Side-chain swaps in a minibinder against a VOC domain-containing protein

The binder covers a patch of strands and loops on its target, a VOC domain-containing protein, where aromatic rings, prolines and glycines lie among charged side chains. All structures and outcomes here are computed predictions, and none comes from an experiment.

Target sequence: MVDATKAFSGFSVRDVSEAKAFYQDVLGVEVSEDHGMLTLHLGDGHGVLVYPKGPAHEPASFTVLNFPVPSVDDAVDELAAKGVSFLHYEGMTDEKGVNRRGGPLIAWFTDPSGNVLSVLEL

Starting binder, 65 residues: SNMTFEEEFKLAMDIVLKLAEEVAKNVKDPKLKKLGLAILDAILDVLAMAGYQHMQEEKEEEEQQ

Folding the sequences together gives this model.
């Protein structure tokens, strides 16, 4: 039987310094660096390990982190102004990359390594 | 001067990352390049877990002090 209280998640990036700048300075996530890897500090002591793979990095086909926000429209505008590239899905997302057709308002974007992230309204 | 485990670990990780760069840059055959990067990918996963293990050991030692 596993101990879920000690479980952690993680994902790879191409370059730790580049990832640190993105998660810390663009997204505003609290980040620490140790052993050449990052920990993204999510509230209540939860952390996500981020580690380098250089050209061996292959982005996952799924969203690695979802960020609830008060307003997806405001978040998308702010992130786009900082140069973040939003994903567009034909028949689903609007011109800004926001899905309004069903479920929560949500928009997907990538970090510099091609990992997929989201902002959404709960 | 003696290197800490963390310093030696980062050196080892940097060496493997450099090897991945050299494979990606210099191996011309697409199949061999993909195989080489897949092997290094697995090594980097193992290194990440070893680093995490040591981070947890350090955290536990600090909490006991």
């Amino acid at each position: 039987m596993v101990d879920a209280t000690k479980a952690f998640s993680g994902f790879s990036v191409r370059d730790v310094s580049e990832a640190k700048a993105f998660y810390q300075d663009v997204l505003g996530v609290e980040v620490s660096e140790d052993h050449g890897m990052l920990t993204l500090h999510l509230g209540d002591g939860h952390g996500v390990l981020v580690y380098p793979k250089g050209p061996a990095h292959e982005p996952a086909s799924f969203t690695v982190l979802n960020f609830p926000v008060p307003s997806v429209d405001d978040a998308v505008d702010e992130l786009a102004a900082k140069g973040v590239s939003f994903l567009h899905y034909e028949g689903m997302t609007d011109e800004k990359g926001v899905n309004r057709r069903g479920g929560p308002l949500i928009a997907w974007f990538t970090d510099p390594s091609g990992n997929v992230l989201s902002v959404l309204e709960l | 001067s003696n290197m800490t485990f963390e310093e030696e670990f980062k050196l080892a990780m940097d060496i493997v990352l450099k090897l991945a760069e050299e494979v990606a840059k210099n191996v011309k055959d697409p199949k061999l390049k993909k195989l080489g990067l897949a092997i290094l990918d697995a090594i980097l996963d193992v290194l990440a877990m070893a680093g995490y293990q040591h981070m947890q050991e350090e955290k536990e030692e600090e909490e006991q002090q």

The binder's first helix runs from target D34, H35 and G36 to the loop carrying target K53 and P55. Its second helix also meets D34, H35 and K53, and covers target F8, L49 and Y51. Each round makes swaps in the current lead, the best binder so far, and is judged against it.

Round 1. Q: Is the binder predicted to bind worse after F9S and M55H than the starting design does? A: Yes, it fares worse, and both are dropped. In helix 1, F9 rests against target H35, which serine only grazes. In helix 2, H55 keeps methionine's contacts with target D34 and H35. Elsewhere, binder D45 loses its hydrogen bond to target Y51. Removing the phenyl ring may cost packing, but neither swap can be singled out.

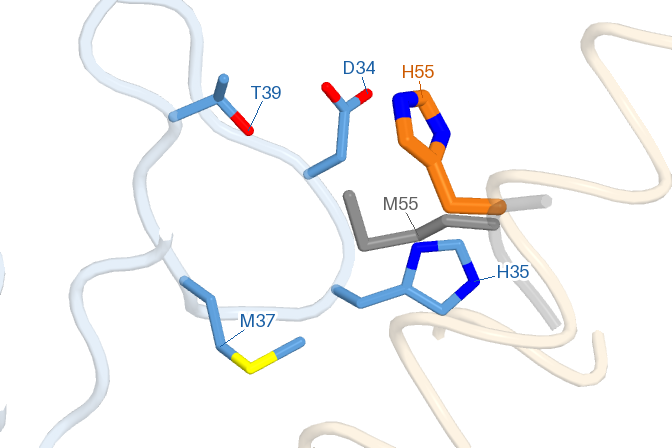
M55H beside target D34, H35, M37 and T39, with the old side chain gray, the new one orange and target residues blue. Throughout, dashed lines are the polar contacts of just the one model drawn; the discussion ignores those that don't recur across predictions.

Round 2. Q: What does A20W do to predicted affinity for the target? A: It lowers it. Alanine in helix 1 sits against target P55, and tryptophan reaches A56 as well. However, binder L17 loses target P52 and binder A24 loses P55, suggesting that the bulky ring disturbs how the helix seats on this loop.

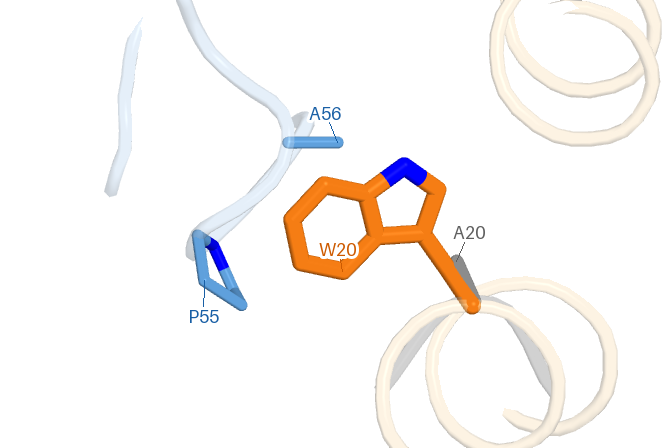
A20W near target P55 and A56, with the old binder laid onto the new pose.

Round 3. Q: Is it true that H54N would leave binding unaffected? A: No, predicted binding rises, and H54N enters the current lead. At this helix 2 position, histidine and asparagine both touch target H35 and hydrogen-bond to it. A compact amide may fit that bond more comfortably, though the contacts show no clear cause.

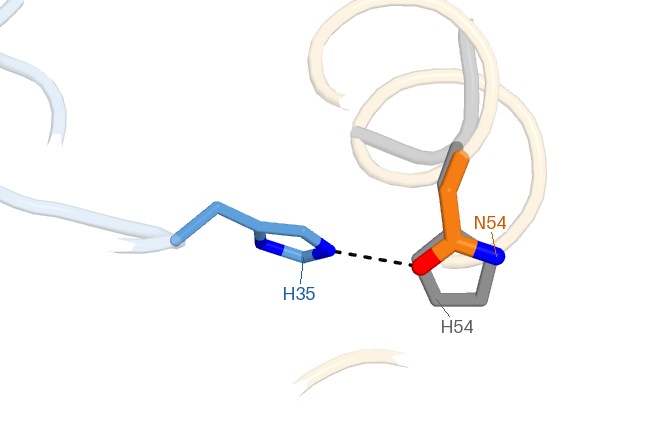
H54N beside target H35.

Round 4. Q: How does F9Y affect the computed favourability of binding? A: It goes down, so F9 stays. Both rings lie against target H35. Tyrosine adds a hydroxyl that could be awkward to accommodate, but the unchanged contacts leave the loss unexplained.

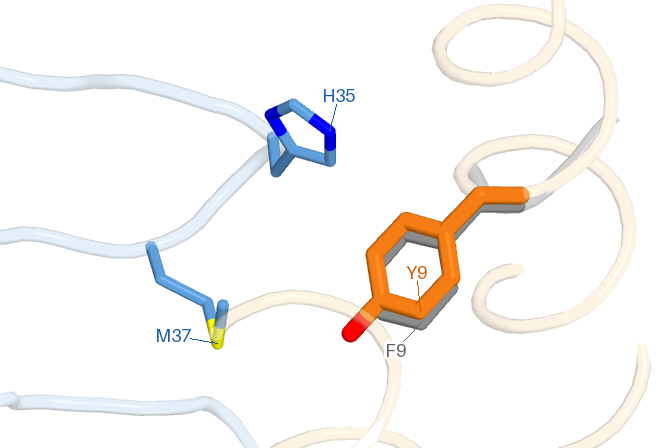
F9Y with target H35 and M37.

Round 5. Q: Does the binder bind worse with K10E and K31R than the current lead does? A: No, predicted binding is about the same, and neither is kept. Binder position 10, in helix 1, touches target H35 with either charge, while position 31, in helix 2, makes no lasting target contact as lysine or arginine.

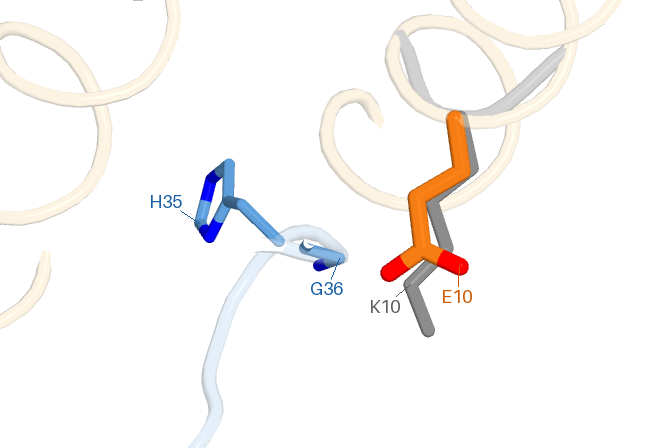
K10E near target H35 and G36.

Round 6. Q: What does F9H do to modelled affinity? A: It lowers it. Histidine keeps the contact with target H35, adds a hydrogen bond to its backbone and reaches target M37. Among other shifts, binder D45 loses its hydrogen bond to target Y51, so a local gain may be paid for elsewhere in this design.

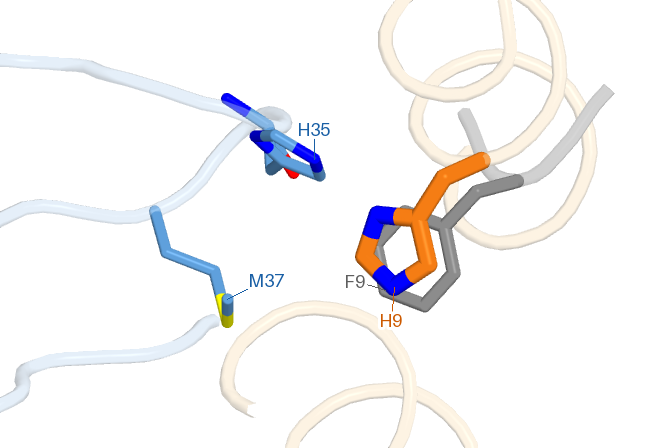
F9H beside target H35 and M37.

Round 7. Q: Would L37E and Y52F leave binding unaffected? A: No, predicted binding drops steeply. In helix 2, L37 leans on target A56, which glutamate scarcely reaches. F52 still covers target F8 and L49, as tyrosine does. Placing a charge by a nonpolar contact, removing the tyrosine hydroxyl, or both could be responsible.

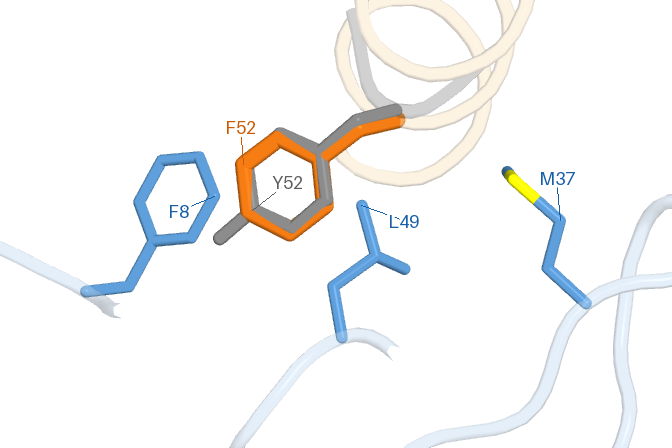
Y52F with target F8, M37 and L49.

Round 8. Q: How is the predicted favourability of binding affected by D41W? A: It goes down. D41, in helix 2, forms a salt bridge with target K53. Tryptophan stays against K53, trades the bridge for a backbone hydrogen bond and also touches target A56. So large a ring may suit the space beside this loop poorly.

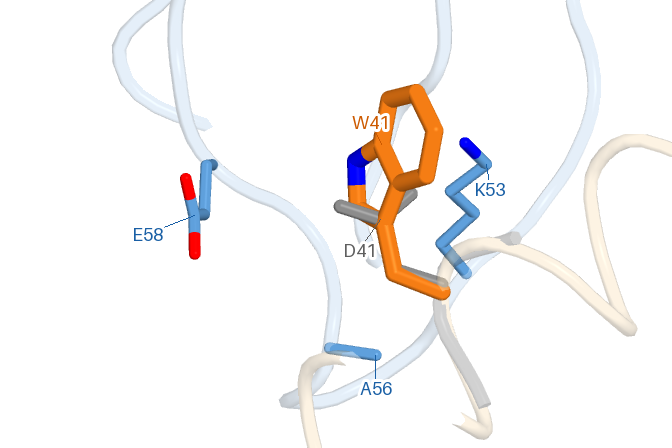
D41W near target K53, A56 and E58.

Round 9. Q: Is the binder expected to be worse than the current lead after K10Y and A24I? A: Yes, it is predicted to bind worse. Y10 adds target G36 to lysine's contact with H35, and I24 meets target P55 as alanine does. Both add bulk to helix 1, but the contacts do not reveal which is costly.

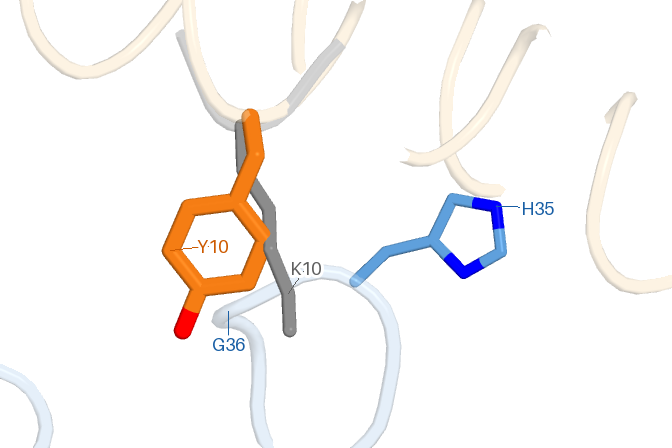
K10Y beside target H35 and G36.

Round 10. Q: What happens to computed affinity with L44I? A: It falls. L44, in helix 2, lies along target K53. Isoleucine also reaches target Y51, and binder F9 gains target M37, but binder M13 parts from target G36 and P52. Branching closer to the backbone may shift how the helices sit.

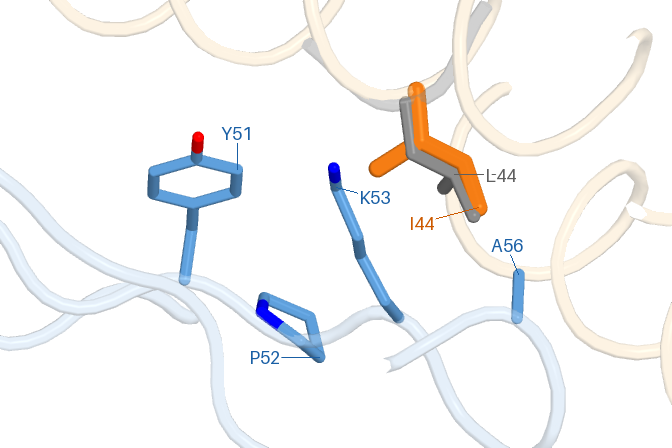
L44I among target Y51, P52, K53 and A56.

Round 11. Q: Is it true that K10M and D41S would make no difference to binding? A: No, predicted binding rises, and both join H54N in the current lead. M10 touches target H35 as lysine does. S41 gives up the salt bridge to target K53 but hydrogen-bonds to that residue, including through the backbone. A small polar group plausibly fits well here while binder D45 still pairs with the charge, though either swap could supply the gain.

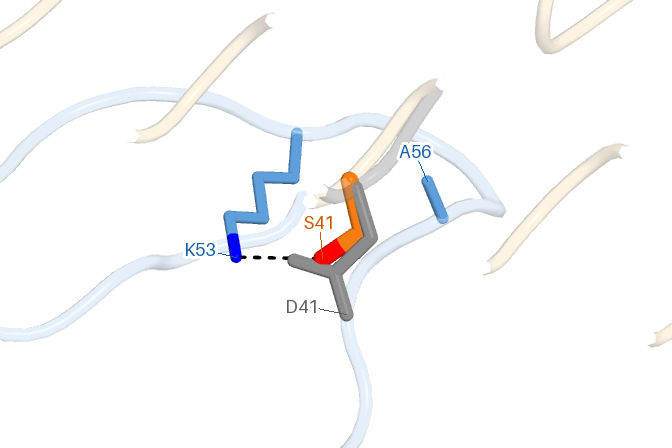
D41S beside target K53 and A56.

Round 12. Q: How do D45F and Y52L affect the modelled favourability of binding? A: It goes down sharply. In helix 2, D45 hydrogen-bonds to target Y51 and forms a salt bridge with target K53, whereas phenylalanine merely rests on Y51. L52 keeps tyrosine's contact with target F8 but loses L49. The lost polar bonds and the reduced nonpolar cover may both matter.

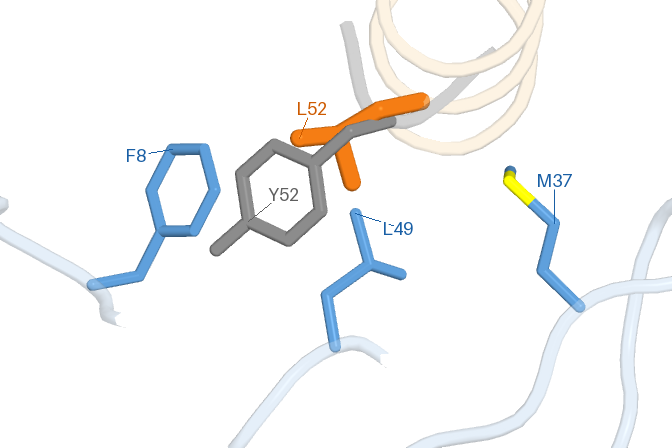
Y52L with target F8, M37 and L49.

Round 13. Q: Does V46M make a worse binder than the current lead? A: No, predicted binding is about the same, and valine stays. Neither side chain at this helix 2 position holds a contact with the target, which probably explains the indifference.

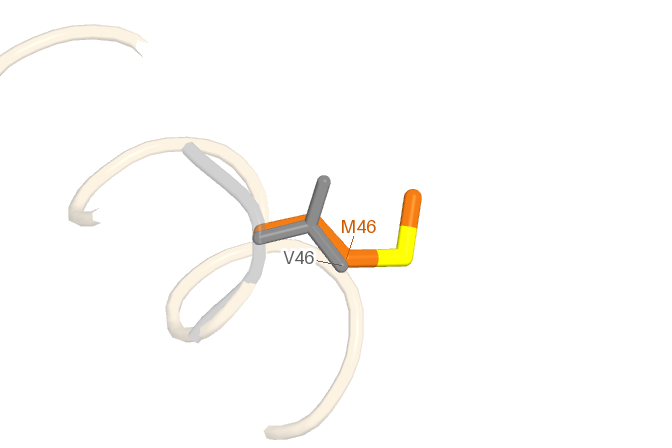
V46M, with no target residue close enough to be drawn.

Round 14. Q: What do E6K and F9H do to predicted affinity? A: They leave it essentially unchanged, and the pair is not kept. In helix 1, E6 sits near the similarly negative target D34, and lysine turns that into a salt bridge. H9 only brushes target H35, where phenylalanine lies snugly, and binder E58 comes close to D34. The effects could be small or could cancel.

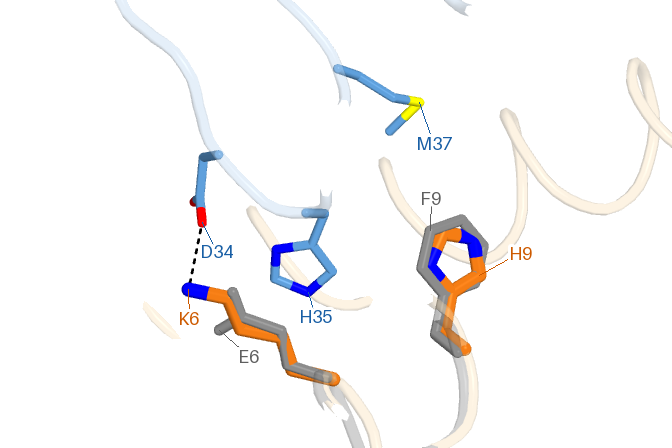
E6K and F9H near target D34, H35 and M37.

Round 15. Q: Would F9H alone leave the current lead's binding unaffected? A: Yes, predicted binding is essentially unaffected, so F9 remains. Histidine again adds a hydrogen bond to the backbone of target H35 and a contact with M37. Unlike in round 6, binder D45 keeps its bond to target Y51, which may be why the same swap is tolerated here.

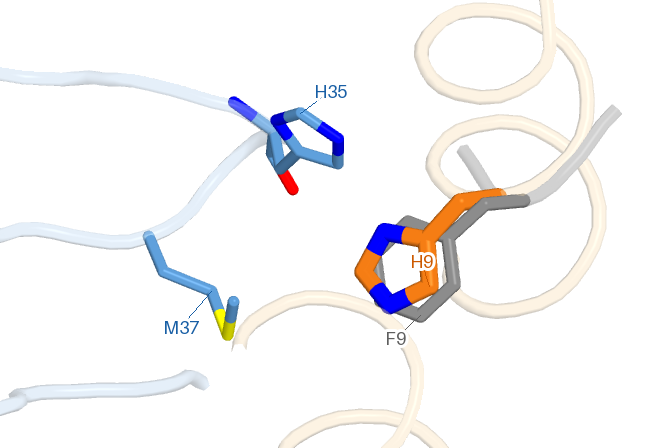
F9H with target H35 and M37.

Round 16. Q: How is the computed favourability of binding affected by E6K alone? A: It goes up, and E6K joins the current lead. Lysine keeps the contact with target H35 and replaces a like-charge pairing with a salt bridge to target D34. That apparently outweighs the approach of binder E58 to D34, and suggests that F9H masks the benefit in round 14.

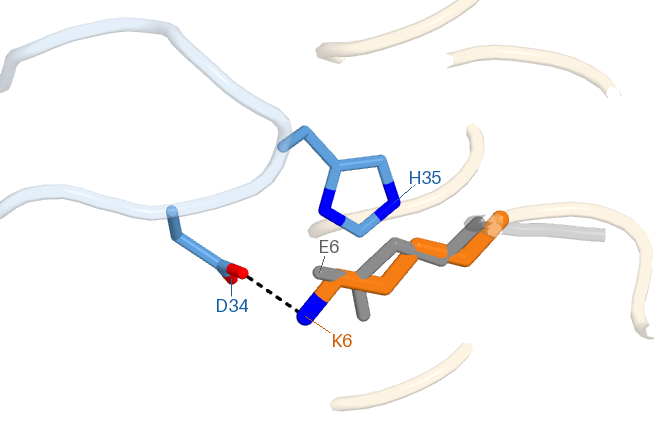
E6K beside target D34 and H35.

Round 17. Q: Is the binder worse after L44F than the current lead is? A: No, it is predicted to bind about the same, and leucine stays. Phenylalanine preserves the contact with target K53 and adds A56. There seems to be room for a larger nonpolar group, but no reward for it.

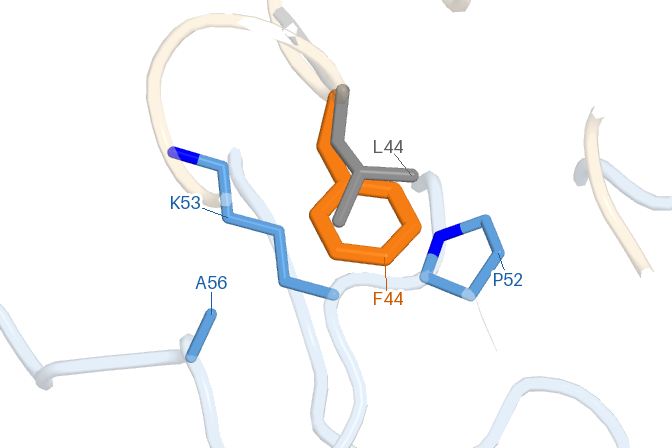
L44F near target P52, K53 and A56.

Round 18. Q: What do L17G and A24Q do to expected affinity? A: They lower it. In helix 1, L17 nestles against target P52 and K53, and glycine holds on to neither. Q24 still meets target P55. Glycine removes packing and tends to loosen helices, making it a plausible cause, but the larger residue at 24 may contribute.

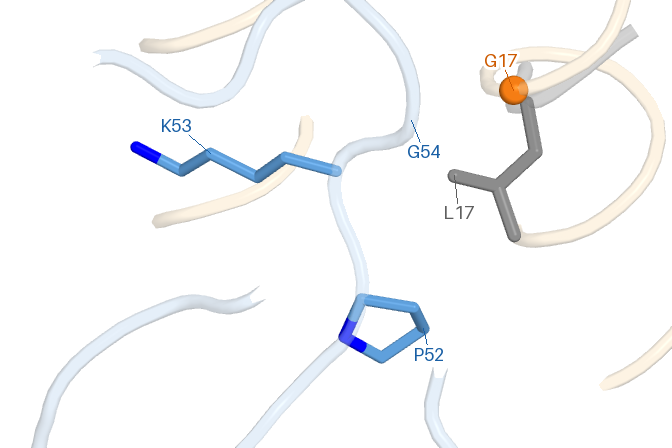
L17G with target P52, K53 and G54.

Round 19. Q: Is it true that L44K would leave binding unaffected? A: No, predicted binding drops greatly. Leucine lies against target K53, but the lysine variant cannot be placed reliably on the target, so its contacts are unknown. Repulsion between the positive charges is a reasonable guess.

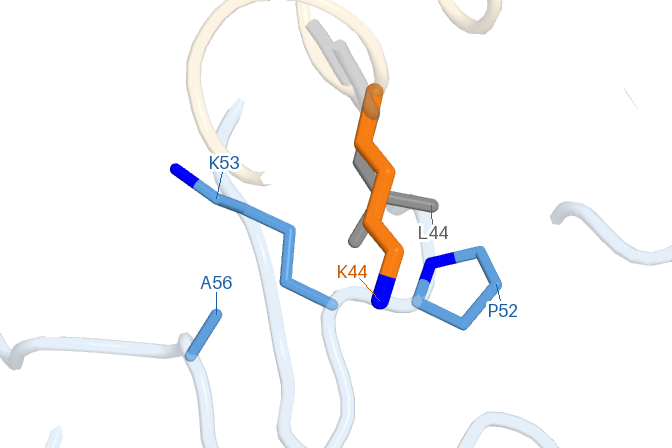
L44K with target P52, K53 and A56.

The best design overall comes from round 16 and carries E6K, K10M, D41S and H54N. It is predicted to bind far better than the start, and its interface is modelled with confidence.

Final binder: SNMTFKEEFMLAMDIVLKLAEEVAKNVKDPKLKKLGLAILSAILDVLAMAGYQNMQEEKEEEEQQ

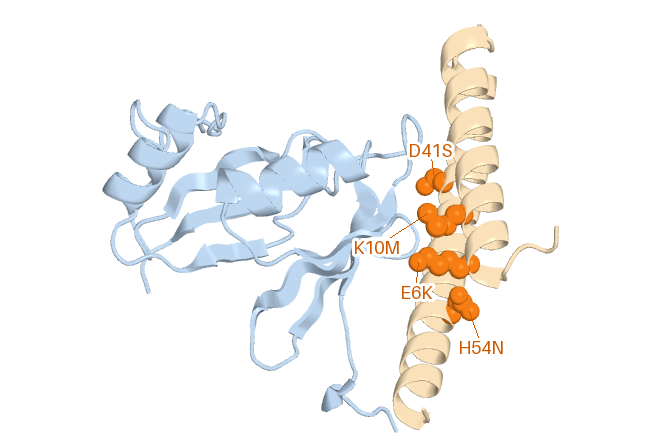
The whole final complex, with the target pale blue, the binder pale orange and the side chains that differ from the start as orange spheres.

Around target D34 and H35, the predictions favour a positive side chain at binder position 6 and asparagine at 54, each supported by a swap made alone. Phenylalanine suits binder position 9, where tyrosine does worse and histidine at best breaks even. Methionine at binder position 10 is supported only together with serine at 41.

Around target Y51 and K53, the favoured binder has that small hydrogen-bonding serine at 41, aspartate at 45 and leucine or phenylalanine at 44. This arrangement plausibly serves both the charged tip and the hydrocarbon stem of the target lysine. Along target P52 to A56, it keeps leucines at binder positions 17 and 37 and alanines at 20 and 24, while binder Y52 covers target F8 and L49. The evidence for binder positions 17, 24, 37, 45 and 52 comes only from paired swaps.

The predictions argue against tryptophan at binder position 20 or 41, isoleucine and especially lysine at 44, and an acid at 6 facing target D34. They favour matched charge and side chains that fit the available space over bulk that simply touches more of the target.